Single substitutions in a minibinder against SpoOM

The target was the SpoOM protein from Myxococcota.

Target sequence: MGFSDKMRETLGSEGARLQIAEDDDGWAARVAPGGTAQATLHIAGGTKTARVEGVVLRVFVRHRHWADAQGMELTEQQALELEDRNHLMPAWSREQLSQTRVEVEQDIEPGAEQELTVQVLVPEHCDTTTRACTITLHAQADIRGQIDPTITGKLLVN

Starting binder sequence: SENYQFEALLDAMEDIELYLEEGVRVPKALIDRAKRLYKKGSPKIQRILKLYWDDFMAEIKKNNQ

Predicted complex (target, then binder):
């Protein structure tokens, strides 16, 4: 569990929580580039009744590429032309591929759970998806009176 | 908003964590961005996250030695 995950968990510990349904990693369903996948989200009530306004879904891609010693992104050709190959460093860049909001506008009581099924668009991104790219879904529940709970899930794109 | 600032901080930290997982030097620009985003958080949020933030910064320092 990374530092960012621990921060998410700590801020979400007092209020309503958000999860992605993990039956056989059903969320990790394979999606063709440019296609859609279905995600099932669970919103669990906290210690007080909370108002869920909506859920924002974002799809991110992270590309692994080469950079120089200063962290500047290099094209493959520029990387091949670099005189001191010891200054050739791996680096990652992040791109948001899509964003969707689903309105909910419902209260959630302590001990209650809501299920929300959403469609997630995965736009075409890069030709080298097998090793150079990783795709994640980021879901954020817009909940009045608390820091919004968030969750991330892995997308398998073929 | 405070939610937007927190989300941006987590995004910046996740980007850095990729470098930490691979043992690759974290670029100064990414470190500086994460610091700015943490400082933009409210005093309450900073206090709640301080232990994890301090550990995160220490791990970056260790990785980049």
């Amino acid at each position: 569990m990374g530092f960012s995950d621990k921060m998410r968990e700590t801020l979400g510990s007092e209020g309503a929580r958000l999860q992605i349904a993990e039956d056989d990693d059903g969320w990790a369903a394979r999606v063709a580039p440019g296609g859609t996948a279905q995600a099932t989200l669970h919103i669990a009530g906290g210690t007080k009744t909370a108002r869920v306004e909506g859920v924002v879904l974002r799809v991110f891609v992270r590309h692994r590429h080469w950079a120089d010693a200063q962290g500047m992104e290099l094209t493959e050709q520029q990387a091949l032309e670099l005189e001191d190959r010891n200054h050739l460093m791996p680096a990652w860049s992040r791109e948001q591929l899509s964003q969707t909001r689903v309105e909910v506008e419902q209260d959630i009581e302590p001990g209650a759970e809501q299920e929300l099924t959403v469609q997630v668009l995965v736009p075409e991104h890069c030709d080298t998806t097998t090793r150079a790219c990783t795709i994640t879904l980021h879901a954020q529940a817009d909940i009045r009176g608390q820091i919004d709970p968030t969750i991330t899930g892995k997308l398998l794109v073929n | 908003s405070e939610n937007y600032q927190f989300e941006a901080l987590l995004d910046a930290m996740e980007d850095i964590e990729l470098y930490l997982e691979e043992g690759v030097r974290v670029p100064k620009a990414l470190i500086d961005r994460a610091k700015r985003l943490y400082k933009k958080g409210s005093p309450k949020i900073q206090r709640i996250l301080k232990l994890y933030w301090d550990d995160f910064m220490a791990e970056i320092k260790k990785n980049n030695q």

All structures and binding outcomes were predicted from computed models of the interface, not measured.

1. E17R, in binder helix 1, was computed to be unfavorable. Glu17 had rested against target Gly2 and formed hydrogen bonds with the backbone of target Phe3 and Ser4 and with the Ser4 side chain. Arg17 made no stable contact, probably because its side chain cannot replace a carboxylate as a hydrogen-bond acceptor. The starting design remained the parent sequence.

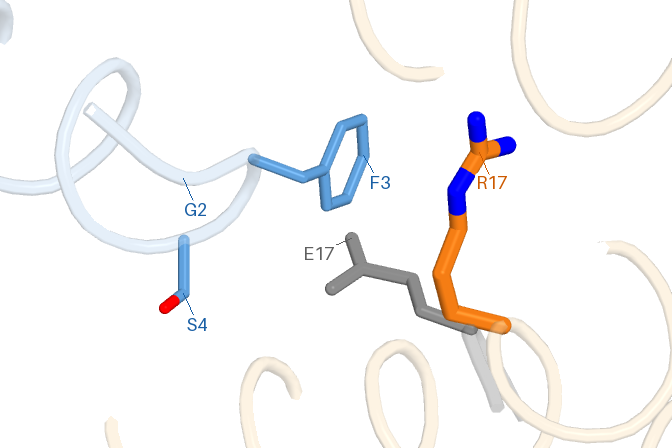
E17R beside target Gly2, Phe3 and Ser4, with the old side chain in gray, the new one in orange and target residues in blue. Only one of the repeated predictions is pictured each time, with dashes for its possible hydrogen bonds; only those that persist from model to model count as bonds in the text.

2. With N3S, in helix 1, predicted affinity was higher. Ser3 gave up the hydrogen bond to the side chain of target Asp148 but still touched this loop residue and bonded to its backbone. Elsewhere, binder Phe6 reached target Arg8, and binder Glu22 paired with target Arg131. The smaller residue may have let the helix settle better. This variant became the parent sequence.

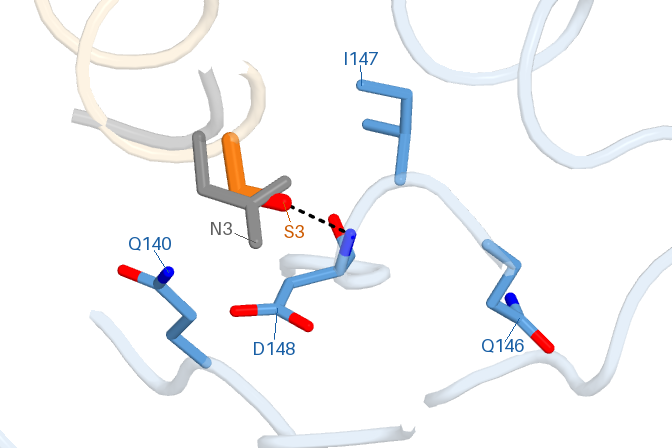
N3S with target Gln140, Gln146, Ile147 and Asp148.

3. E2N, at the start of helix 1, was disfavored by the calculation. Glu2 had lain against target Ile147, whereas Asn2 only grazed target Gln146 and Ile147. Binder Phe6 also lost contact with target Met7 and Arg8. Asparagine may have been too short to rest on the loop, and new polar contacts from binder Ser1 and Glu7 apparently did not compensate.

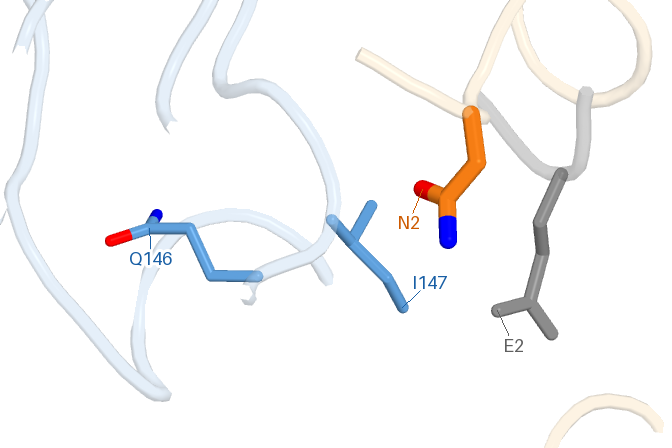
E2N near target Gln146 and Ile147, with the old binder superimposed on the new pose.

4. E59K, in helix 3, lowered predicted affinity. Both side chains touched target Phe3, and the variant even added contacts elsewhere, including a salt bridge from binder Glu7 to target Arg8. The contacts therefore did not explain the cost of this charge reversal.

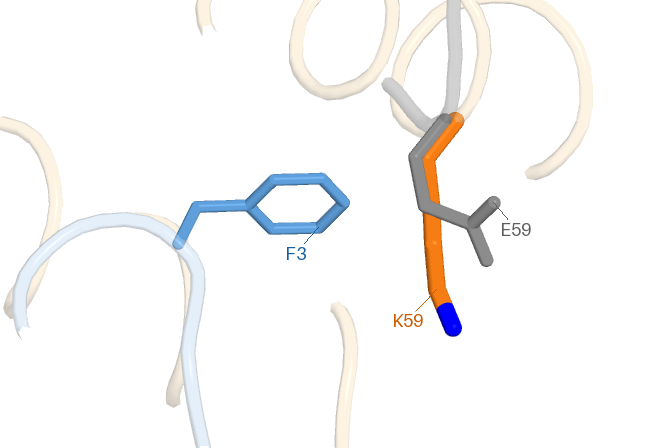
E59K next to target Phe3.

5. D11E, in helix 1, was predicted to be advantageous. Asp11 had formed a salt bridge with Arg94 on a target strand, and Glu11 paired with both target Arg58 and Arg94. The extra methylene group presumably brought the negative charge within reach of both arginines. D11E joined N3S in the parent sequence.

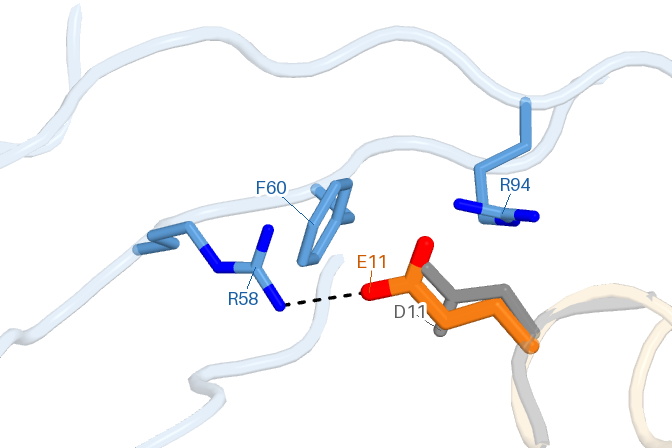
D11E with target Arg58, Phe60 and Arg94.

6. For E22D, at the end of helix 1, predicted affinity was lower. Asp22 kept the negative charge and, like Glu22, sat against target Trp92. A shorter side chain may cover the indole ring less well, but no change in contacts accounted for the result.

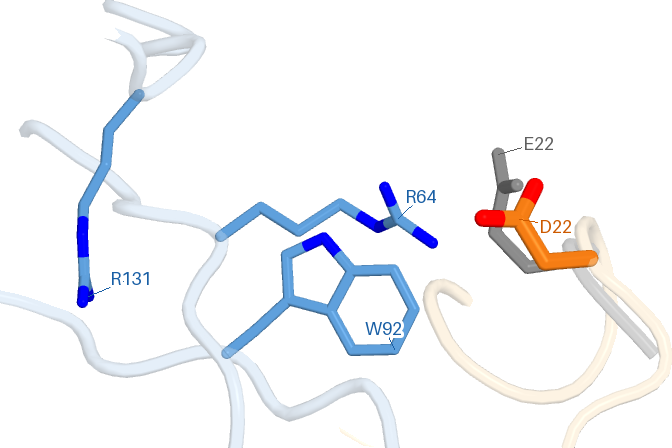
E22D with target Arg64, Trp92 and Arg131.

7. E2R was predicted to be damaging. Unlike Glu2, which touched target Ile147, Arg2 found no lasting partner, and neighboring binder Ser3 lost its hydrogen bond to the backbone of target Asp148. A long side chain alone thus seemed insufficient to hold this end of helix 1 against the target loop.

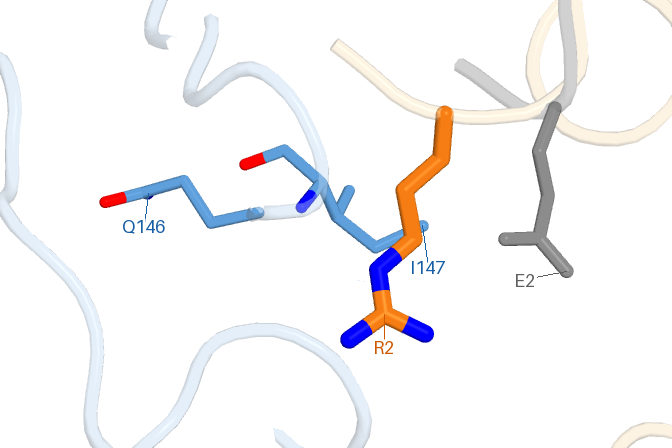
E2R near target Gln146 and Ile147.

8. The calculation disfavored D55W, in helix 3. Trp55 touched target Phe3 as Asp55 had, so the large ring brought no new partner. Binder Tyr52 lost its hydrogen bond and packing with target Thr10, although the contacts did not establish whether this loss, the added bulk or the missing charge was responsible.

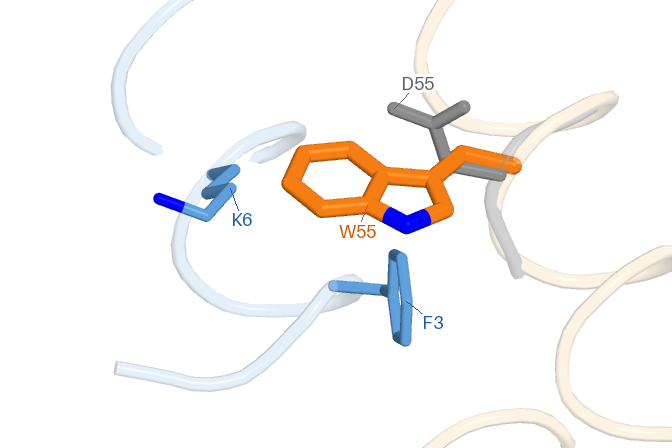
D55W beside target Phe3 and Lys6.

9. E11W was computed to be unfavorable. Trp11 lay against target Phe60, Arg94 and His138, but the salt bridges from Glu11 to target Arg58 and Arg94 were gone. On this arginine-rich surface, complementary charge appeared to be worth more than aromatic packing.

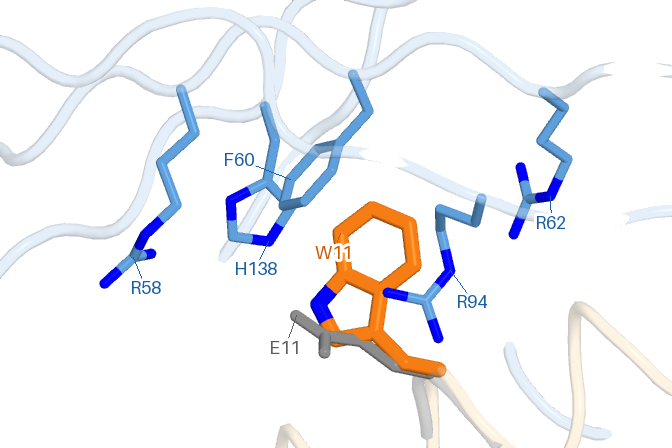
E11W among target Arg58, Phe60, Arg62, Arg94 and His138.

10. Y52F, in helix 3, was predicted to be tolerated, with essentially no change. Removing the hydroxyl ended the hydrogen bond and packing with target Thr10, while the ring stayed against target Lys6 and Met7 and also reached Phe3. Binder Lys44 gained a salt bridge with target Glu14. The hydrogen bond was probably dispensable or offset by these gains. The parent sequence kept Tyr52.

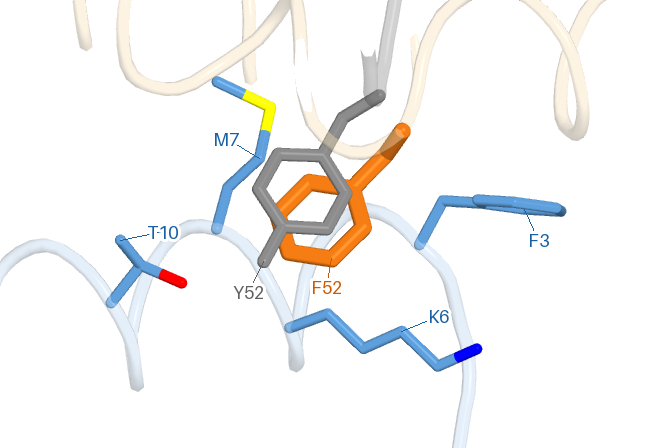
Y52F with target Phe3, Lys6, Met7 and Thr10.

11. Y19W, in helix 1, gave a far lower predicted affinity. Trp19 still touched target Ala91 and Trp92 but lacked the hydrogen bond that Tyr19 had made to the Trp92 backbone. Val24, in the adjoining binder loop, also lost contact with target Trp92. The site seemed to need a well-placed hydroxyl in addition to an aromatic ring.

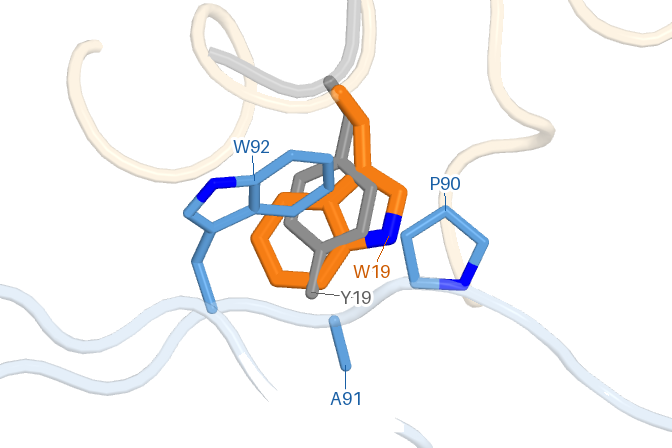
Y19W beside target Pro90, Ala91 and Trp92.

12. E14G, in the middle of helix 1, was predicted to be severely damaging. Binder Glu14 had formed a salt bridge with target Arg8, despite lying near the like charge of target Asp5. Gly14 merely brushed target Ser4. Losing the ion pair likely outweighed any relief from repulsion, and glycine may also have destabilized the helix.

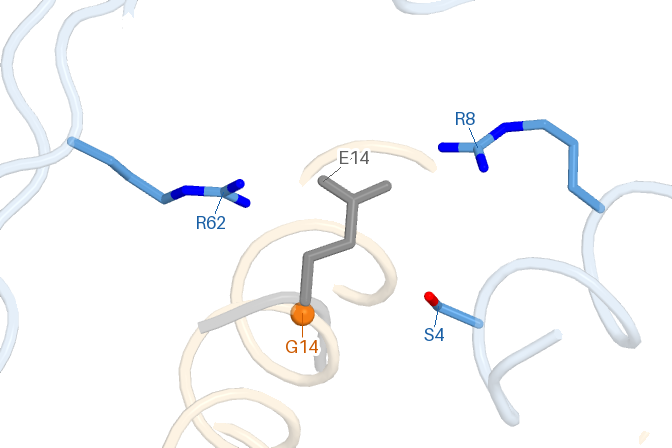
E14G with target Ser4, Arg8 and Arg62.

13. Predicted affinity was lower with L10N, in helix 1. Leu10 had nestled against target Ser4 and Arg8, and Asn10 formed hydrogen bonds to Arg8 and the Ser4 backbone. Packing shifted elsewhere, with gains at binder Leu9, Glu17 and Lys44 and losses at binder Met13, Leu49 and Tyr52. The new bonds may not have repaid the cost of burying a polar amide.

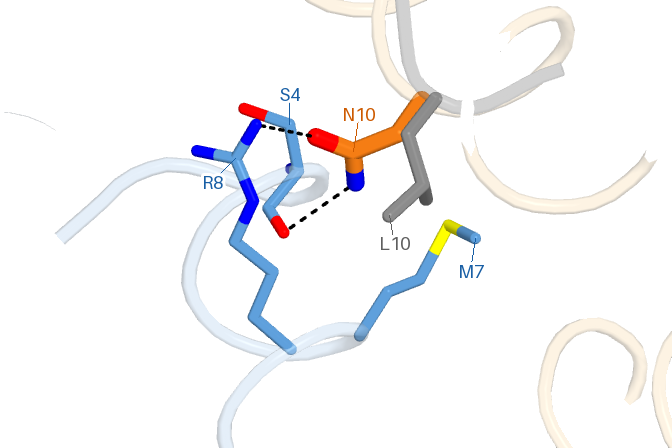
L10N beside target Ser4, Met7 and Arg8.

14. D55E was computed to be about neutral. Glu55 preserved the negative charge and the contact with target Phe3. Binder Tyr52 disengaged from target Thr10 just as it had with D55W, which suggested that the earlier penalty came instead from bulk or lost charge. Asp55 stayed in the parent sequence.

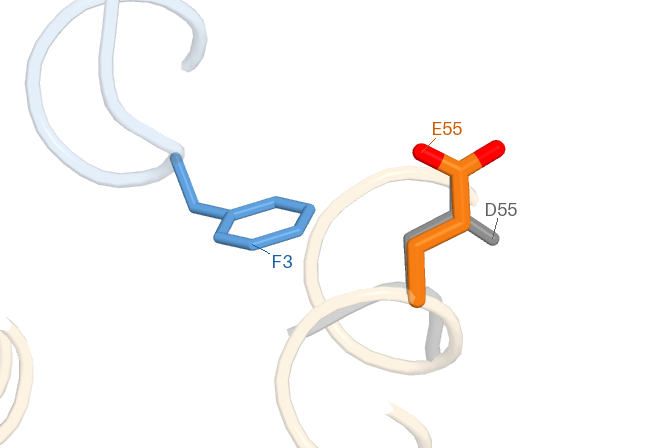
D55E next to target Phe3.

15. E2F was strongly disfavored by the calculation. Although hydrophobic, Phe2 did not take over the contact of Glu2 with target Ile147 or settle anywhere else on the target. Binder Ser3 lost its bond to the backbone of target Asp148, and binder Phe6 parted from target Met7 and Arg8. These losses had occurred separately with E2R and E2N, and their combination may explain the larger penalty, despite new packing by binder Asp15 and Ile45.

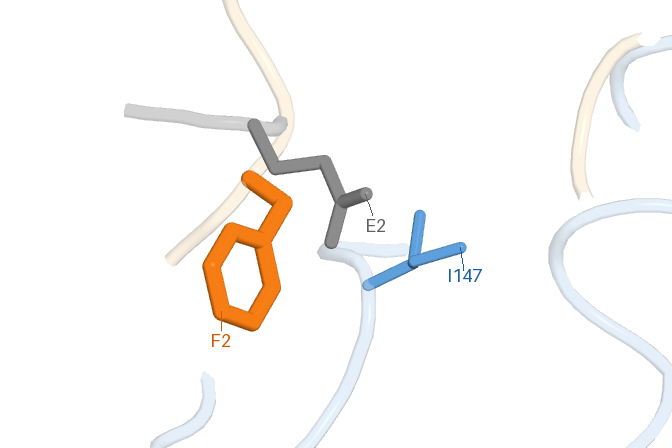
E2F near target Ile147.

16. L49A, in helix 3, was computed to be favorable. Leu49 had touched target Met7 and Leu11, whereas Ala49 touched only Met7. Binder Leu9, Glu14 and Glu17 gained packing with target Met7, Ser4 and Phe3, respectively, and binder Glu14 no longer lay close to target Asp5, although binder Phe6 and Met13 lost some packing. The smaller residue may have let the target helix seat more comfortably. The substitution was retained.

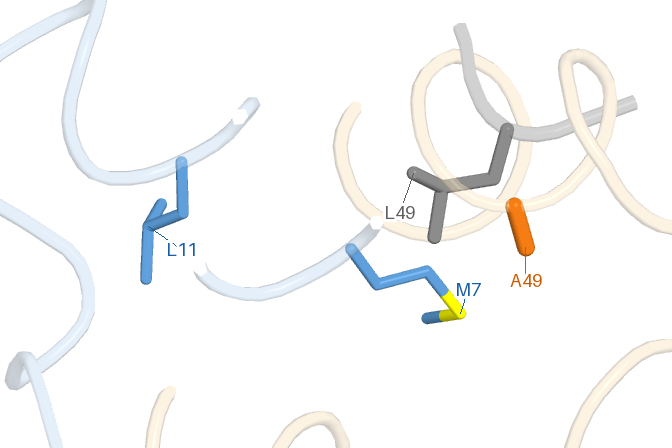
L49A with target Met7 and Leu11.

The best design combined N3S, D11E and L49A. Its predicted affinity was far higher than that of the starting design, and its interface was modeled with confidence.

Final binder sequence: SESYQFEALLEAMEDIELYLEEGVRVPKALIDRAKRLYKKGSPKIQRIAKLYWDDFMAEIKKNNQ

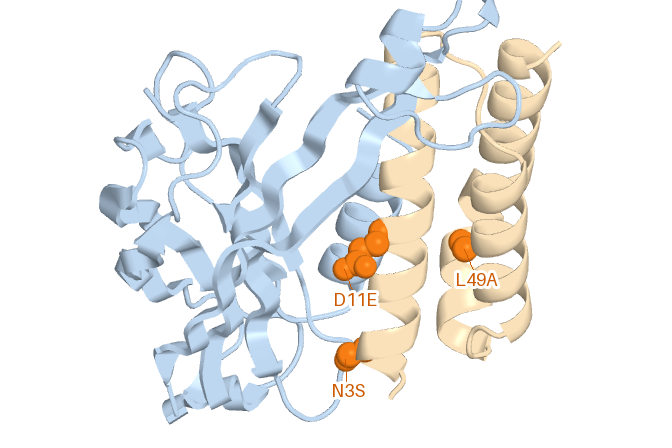
The final complex, with the target in pale blue, the binder in pale orange and the side chains changed by N3S, D11E and L49A as orange spheres.

Overall, the predictions favored a binder that met the target's N-terminal helix, notably Phe3, Met7 and Leu11, with a largely nonpolar face including binder Phe6, Leu10, Met13, Ile48 and Phe56. Of these, only Leu10 was tested. Alanine was preferred to leucine at binder position 49, and either tyrosine or phenylalanine served at 52.

Around this face, the calculation favored acidic binder residues: Glu11 toward the arginines of the target strands, Glu14 toward target Arg8, and Glu17 at the start of the target helix. Binder Glu2 and Ser3 held one end of helix 1 against target Ile147 and Asp148, while binder Tyr19 and Glu22 held the other against target Trp92. Either aspartate or glutamate suited binder position 55.

The predictions argued most strongly against phenylalanine at binder position 2, glycine at 14 and tryptophan at 19. They also disfavored charge reversal at 2, 17 or 59, asparagine at 2 or 10, tryptophan at 11 or 55, and a shorter acid at 22.